Researcher: How does a nanobody grip a surface that mixes acidic side chains, hydrophobic patches and exposed backbone? The target is the bacillithiol system redox-active protein YtxJ, from Bacillaceae.

Target sequence: MNKLESVDQLKNLYEQTSTYVLFKNSLTCPVSQEAYREMEKFVQAHPDVPLYYLNVQELREGSNDVAETFNIKHESPQAFVIADGNVTWNASHWNVTKKNVEKALAE

Starting nanobody: DVQLVESGGGVVQPGGSLRLSCVASGYTVSTYWSGWYRQAPGKEREKVAHILPSGRAFYADSAKGRFTISRDESKNTVYLQMNSLRPEDTAAYYCRANEPGTRTSYWGQGTLVTVSS

Co-folded model of the target and the binder:
């Protein structure tokens, strides 16, 4: 998984035209710990699909920028499938799973 | 129900300009992802530009510096201003809108742009 450490890194990511996964993680939430494990499993199974994550507590401005940029309410944990700048799927909490990301990518 | 209606296409000489309009109904243009695509004869449909709900715009390499996507919320309309038109810009142009966070897409019927000498 590729960690986003600045808002600038996040904004550069928005320019990407290929498909990627964006994951908002919370460092203090058991639901988010499980979601993090699910996303690690996804990356191991699908090394050709880039996954980027941020920790909400460490990059609050970036977390808010995602919600404003795409007009999607902030949640954590939360995952997005983004293709050509368009969010084609998002999910929160217990729905952030390897299986659900795989389904979203398959169309 | 969502509908998108394109207009503004026509025949222009190389170097000319056109402004395409996409009037939306059933949603507010600033709440959705909006994009312009084109399809030339014998080619696959390609994205030319898109505008995010935030208002940030992105362009294909073929369009950068020549085309501008914008929107007017009072008219619920998305625009594509096309300047310095070339024969290779000849295509049917389509407006697309996506509901954020879903796979739901809406397309207009298209407007024809012909750039010919």
């Amino acid at each position: 998984m590729n960690k986003l450490e600045s808002v600038d890194q996040l904004k550069n990511l928005y320019e990407q035209t290929s498909t990627y996964v964006l994951f908002k993680n919370s460092l203090t939430c058991p639901v988010s710990q499980e979601a993090y494990r699910e996303m690690e499993k996804f990356v191991q199974a699908h090394p050709d699909v880039p996954l980027y994550y941020l920790n909400v507590q460490e990059l609050r401005e970036g977390s808010n920028d995602v919600a404003e940029t795409f007009n999607i309410k902030h949640e954590s944990p939360q995952a997005f499938v983004i293709a050509d700048g368009n969010v084609t799927w998002n999910a929160s909490h217990w729905n952030v799973t390897k299986k659900n990301v795989e389904k979203a990518l398959a169309e | 129900d969502v509908q998108l209606v394109e207009s503004g296409g026509g025949v222009v000489q190389p170097g000319g300009s056109l402004r395409l309009s996409c009037v939306a109904s059933g949603y507010t243009v600033s709440t959705y992802w909006s994009g312009w695509y084109r399809q030339a004869p014998g080619k696959e449909r390609e994205k030319v530009a898109h505008i995010l709900p935030s208002g940030r715009a992105f362009y294909a390499d073929s369009a950068k510096g020549r085309f501008t996507i914008s929107r007017d919320e009072s008219k619920n309309t998305v625009y594509l201003q096309m300047n310095s038109l070339r024969p290779e810009d000849t295509a049917a142009y389509y407006c697309r809108a996506n509901e954020p966070g879903t796979r739901t897409s809406y397309w207009g019927q298209g407007t024809l742009v012909t750039v010919s000498s």

Modeller: All structures and binding effects here are computed, not measured, and may be mistaken. Numbering is sequential along each chain. Each round mutates the baseline, the best binder so far.

Researcher: What does S54N do? Binder Ser54, in CDR2, rests against target Thr69 and shares a backbone hydrogen bond with it.

Modeller: It is predicted to be helpful and becomes the baseline. Asn54 also touches and hydrogen-bonds to Thr69, so a small polar side chain may suit this helix.

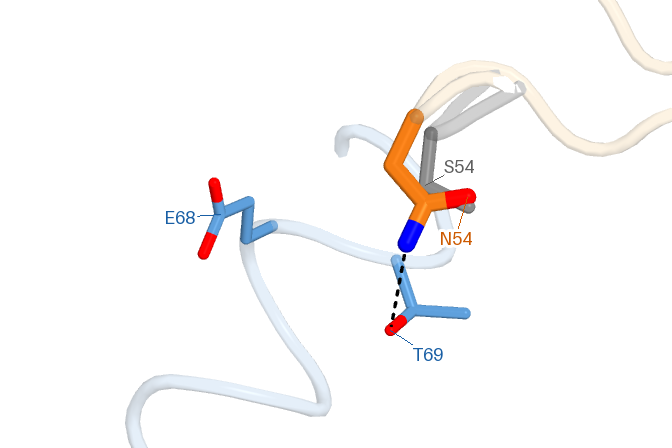
S54N, with the old side chain gray, the new one orange, and target Glu68 and Thr69 blue. Each close-up shows one of several predicted models, with close polar atoms joined by dashes; the description keeps to bonds found in a majority of the models.

Researcher: And R103Y? In CDR3, Arg103 touches target Glu107 and hydrogen-bonds to target Ala104's backbone.

Modeller: That is expected to reduce affinity. Tyrosine keeps both contacts and touches target Thr88, so losing positive charge near Glu107 may be the cost.

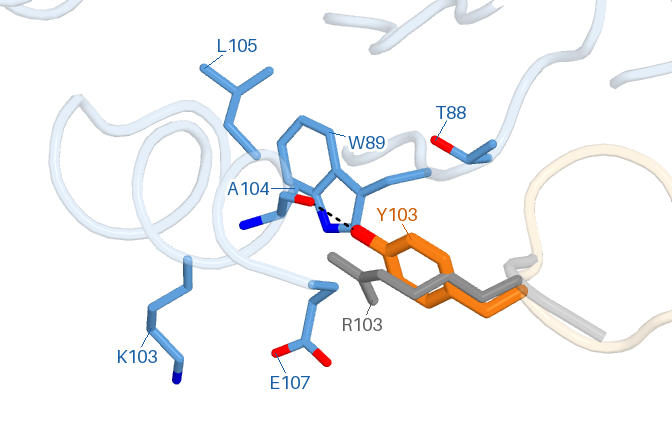
R103Y beside target Thr88, Ala104 and Glu107.

Researcher: What about N54R, replacing the asparagine bonded to target Thr69?

Modeller: This is expected to be a much weaker binder. Arginine lies against target Glu68 and Thr69 without the hydrogen bond, perhaps being too long to form it.

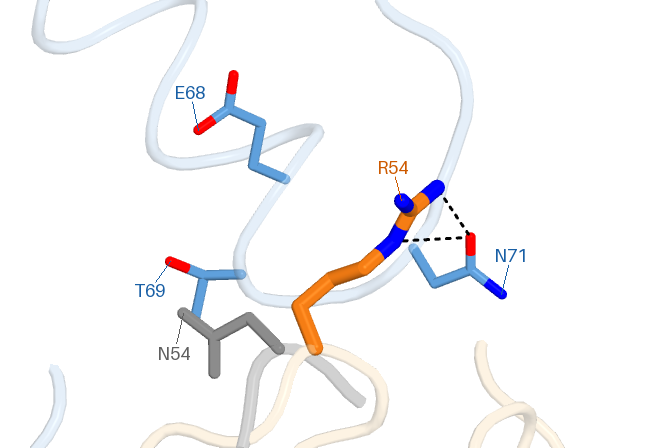
N54R near target Glu68, Thr69 and Asn71.

Researcher: G101Y changes a CDR3 glycine that pairs backbones with target Val87. What follows?

Modeller: It is predicted to be very harmful. No reliable bound arrangement emerges, though a ring might crowd the target strand.

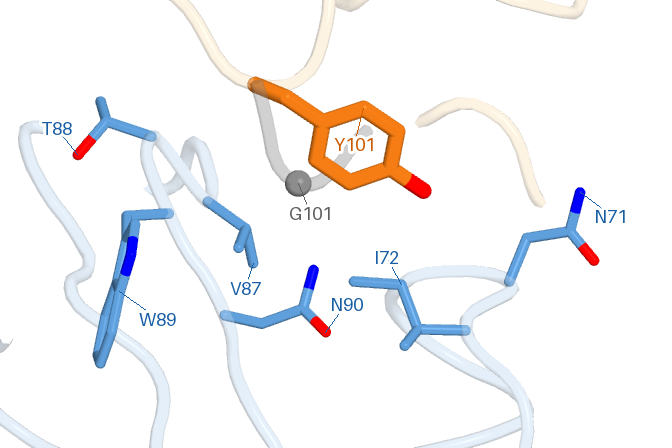
G101Y with target Ile72, Val87 and Trp89.

Researcher: And L52Y+G101D? Binder Leu52 touches target Phe70, while Gly101 makes that backbone bond.

Modeller: The pair is expected to reduce affinity. Tyr52 hydrogen-bonds to the backbones of target Tyr14 and Gly85, but Asp101 loses the Val87 bond. That loss may outweigh the gains, though neither mutation is isolated.

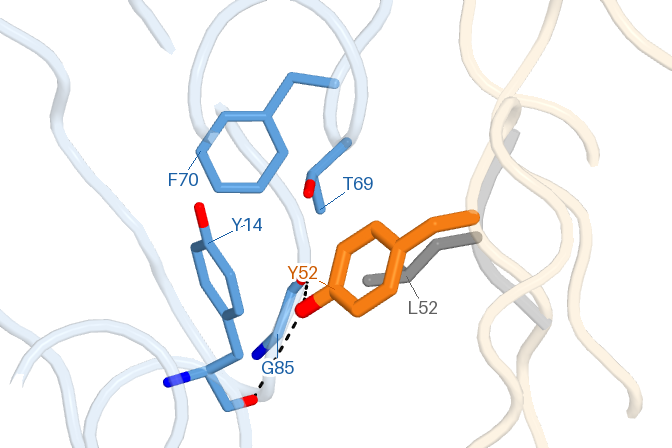
L52Y among target Tyr14, Phe70 and Gly85.

Researcher: Does T31H matter? In CDR1, Thr31's backbone hydrogen-bonds to target Asn71.

Modeller: It is predicted to be harmless, without benefit, so threonine stays. Histidine only grazes Asn71, suggesting that bond is dispensable.

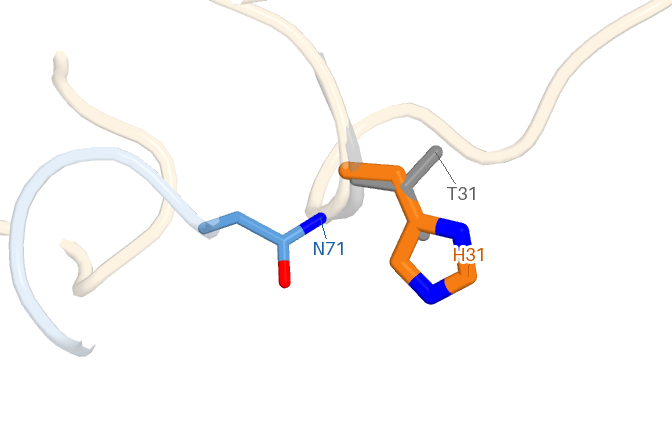
T31H next to target Asn71.

Researcher: How does N54L fare, putting leucine where asparagine bonds to target Thr69?

Modeller: A weaker binder is expected. Leucine touches target Glu68 and Thr69 and pairs backbones with the latter, but its greasy side chain probably suits this polar spot poorly.

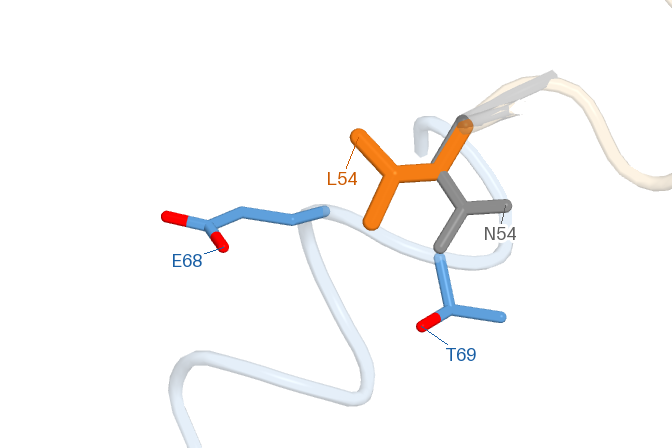
N54L beside target Glu68 and Thr69.

Researcher: And P100R? Binder Pro100 rests against target Ile72.

Modeller: It is expected to reduce affinity sharply. Arginine touches Ile72 and bonds to target Asn71's backbone, while binder Thr31 loses its bond. Proline's rigidity may be what CDR3 misses.

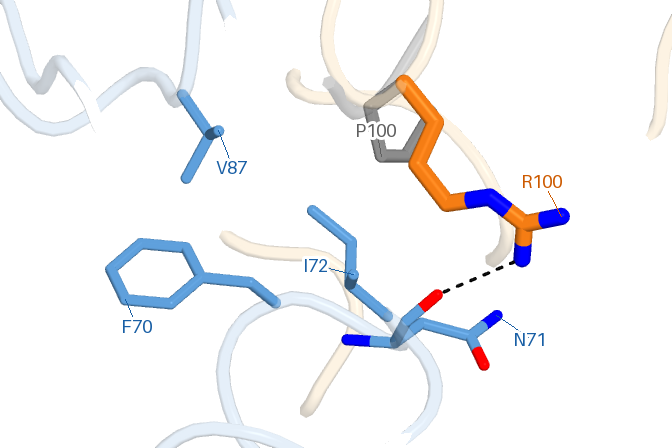
P100R near target Asn71 and Ile72.

Researcher: What of N54K+T102S? Binder Asn54 bonds to target Thr69, and binder Thr102 skims target Val87, Thr88 and Trp89.

Modeller: Together they are predicted to be very harmful, and the binder cannot be placed with confidence. Lysine may share arginine's length problem, but the effects aren't separated.

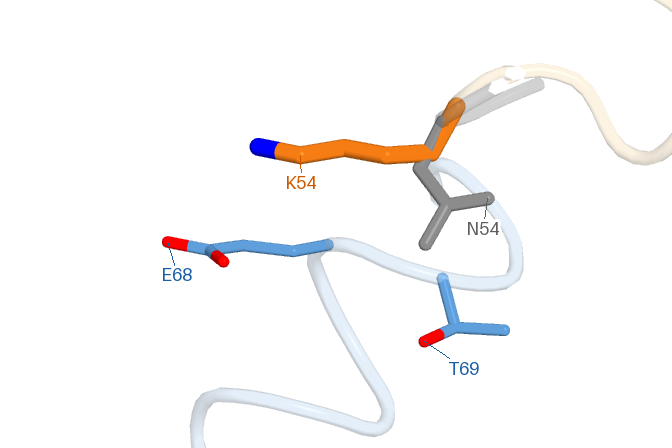
N54K with target Glu68 and Thr69.

Researcher: What happens with L52F, at the leucine touching target Phe70?

Modeller: This is expected to be a stronger binder and becomes the baseline. The ring meets target Tyr14, Thr69 and Phe70, probably filling this patch more fully. Binder Tyr37 also gains a hydrogen bond to target Asp84.

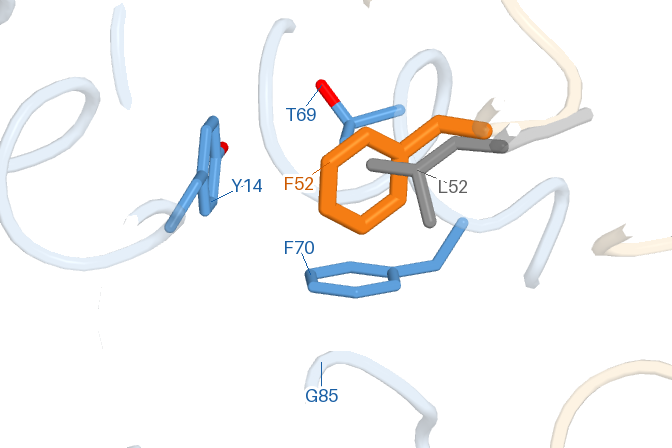
L52F among target Tyr14, Thr69 and Phe70.

Researcher: And P53A? Binder Pro53 sits against target Phe70 and Asn71.

Modeller: It is predicted to be harmful. Alanine trades those contacts for a backbone bond with target Thr69, apparently too little compensation.

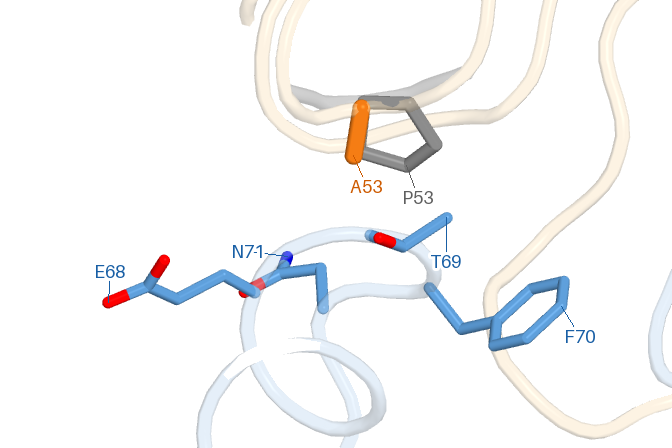
P53A near target Thr69, Phe70 and Asn71.

Researcher: How does R103Y fare on this baseline? Binder Arg103 now bonds to the backbones of target Thr88, Ala104 and Glu107.

Modeller: Affinity is expected to fall steeply. Tyrosine keeps the Thr88 and Glu107 bonds, but binder Arg96 loses its salt bridge to target Asp84, and binder Thr102 its bond to target Val87. Arginine may help position the whole loop.

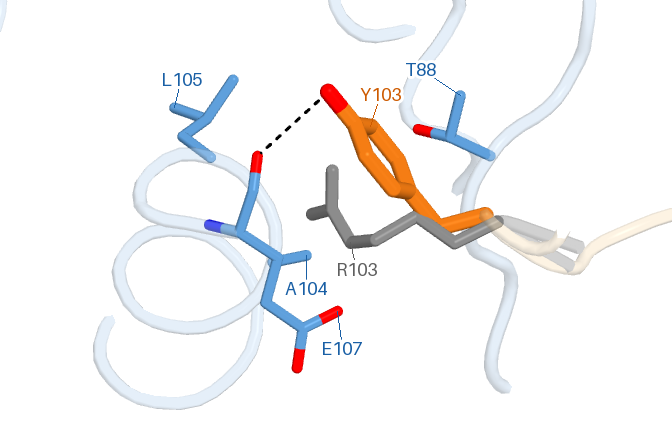
R103Y with target Thr88, Ala104 and Glu107.

Researcher: And N54F, where asparagine touches target Glu68 and bonds to Thr69?

Modeller: A much weaker binder is expected. There is no trustworthy bound structure to interpret, though bulk again seems unwelcome here.

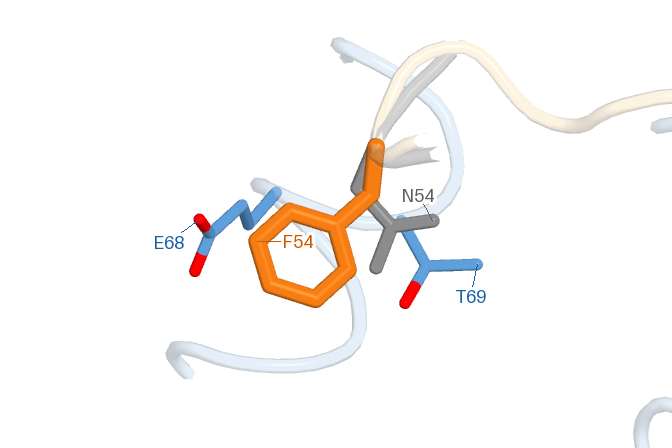
N54F beside target Glu68 and Thr69.

Researcher: What about R96N, at the CDR3 arginine salt-bridged to target Asp84?

Modeller: That is predicted to be harmful. Asparagine makes no lasting target contact, probably because it lacks both reach and charge.

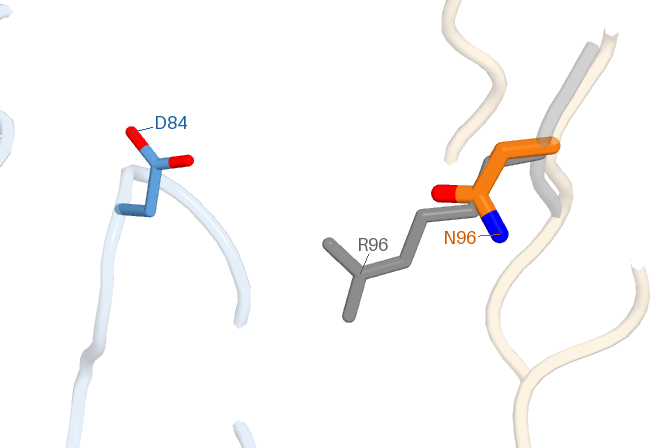
R96N near target Asp84.

Researcher: And F58A+P100E? Binder Phe58 lies against target Glu15 and Thr17, while binder Pro100 now just brushes target Phe70, Asn71 and Ile72.

Modeller: They are expected to reduce affinity greatly. Alanine scarcely reaches Glu15. Glutamate bonds to target Val87's backbone, but CDR3 loses its backbone pairing with Val87 and Thr88. Either mutation could be responsible.

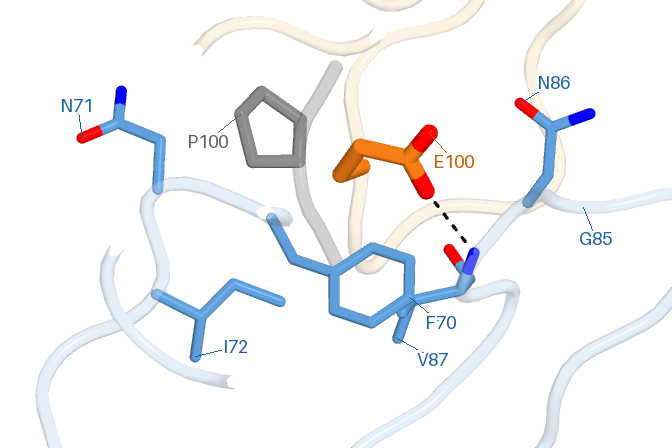
P100E among target Phe70, Asn86 and Val87.

Researcher: What does A57T+T102S do? Binder Ala57 has no persistent contact, and binder Thr102 pairs backbones with target Val87.

Modeller: The pair is expected to enhance affinity, and both join the baseline. Thr57 only grazes target Glu15, and Ser102 skims target Asn86, Val87 and Thr88. These contacts don't explain the gain.

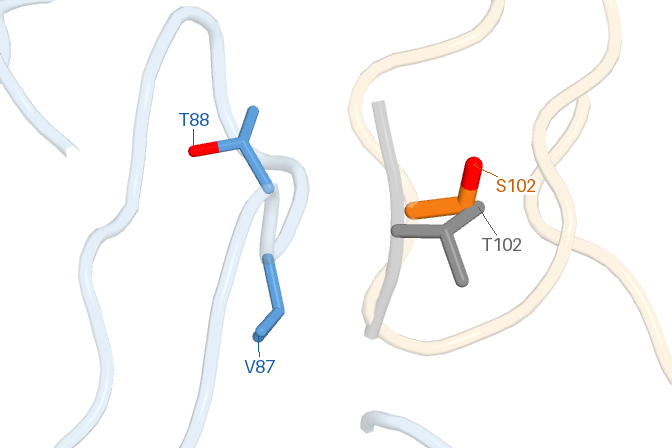
T102S beside target Val87 and Thr88.

Researcher: And N54S, returning to serine where asparagine touches target Glu68 and bonds to Thr69?

Modeller: It is predicted to be neutral, so Asn54 stays. Serine pairs backbones with Thr69. Either small polar residue seems to fit, and asparagine's earlier advantage may depend on its surroundings.

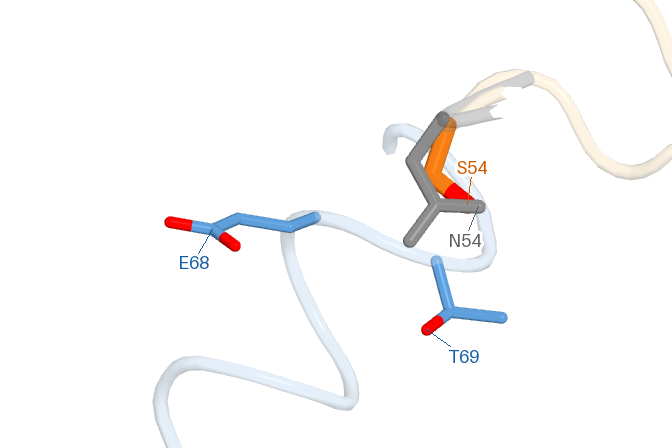
N54S with target Glu68 and Thr69.

Researcher: What about P53L+T57N? Binder Pro53 contacts target Phe70 and Asn71, and binder Thr57 brushes target Glu15.

Modeller: This is expected to be a far weaker binder. Leucine retains only Asn71, and Asn57 makes no stable contact. Losing Phe70 may matter, as with P53A, but both mutations could contribute.

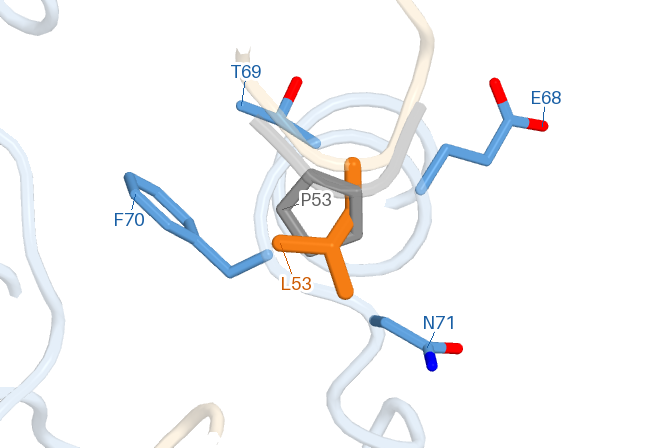
P53L near target Phe70 and Asn71.

Researcher: And F58L, replacing the ring against target Glu15 and Thr17?

Modeller: It is predicted to be very harmful. Leucine reaches only Glu15, suggesting the broad ring is needed to span both.

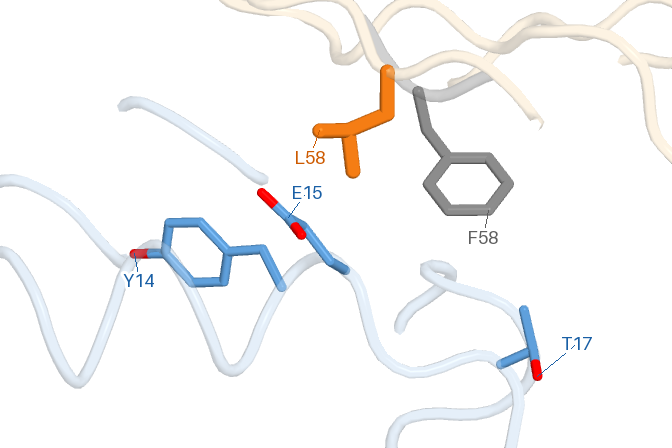
F58L beside target Tyr14, Glu15 and Thr17.

Researcher: Which design is best overall?

Modeller: The one carrying L52F+S54N+A57T+T102S, which is expected to be a much stronger binder than the start and has a confidently modelled interface.

Its sequence: DVQLVESGGGVVQPGGSLRLSCVASGYTVSTYWSGWYRQAPGKEREKVAHIFPNGRTFYADSAKGRFTISRDESKNTVYLQMNSLRPEDTAAYYCRANEPGSRTSYWGQGTLVTVSS

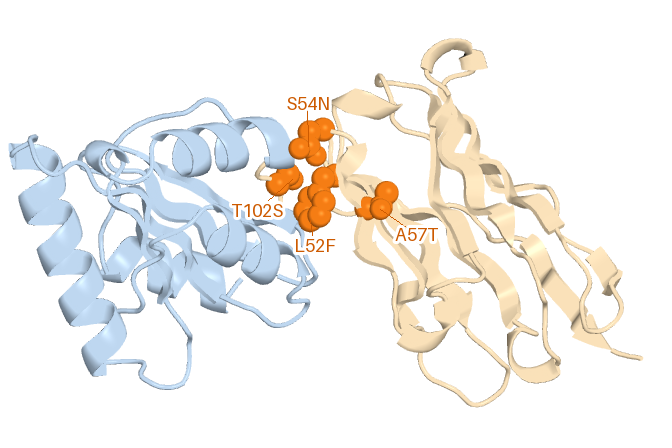
The final complex, with the target pale blue, the binder pale orange and the mutated side chains as orange spheres.

Researcher: What does this target want from a binder?

Modeller: The predictions favor a CDR2 shaped to the target's helices: Phe52 and Pro53 against target Phe70, a small polar residue at 54 beside target Thr69, and Phe58 across target Glu15 and Thr17. Binder Thr57 and Ser102 are supported only as a pair.

In CDR3, they favor keeping Pro100, with Gly101 and Arg103 pairing backbones with target Val87 and Thr88. Positive side chains meet the acids: binder Lys47 and Arg96 at target Asp84, and Arg103 at target Glu107.

They argue against long or hydrophobic residues at binder position 54, bulk at 101, shrinking Phe58, and replacing those prolines or arginines. New contacts seem not to pay when they disrupt the pairing with the target's strand.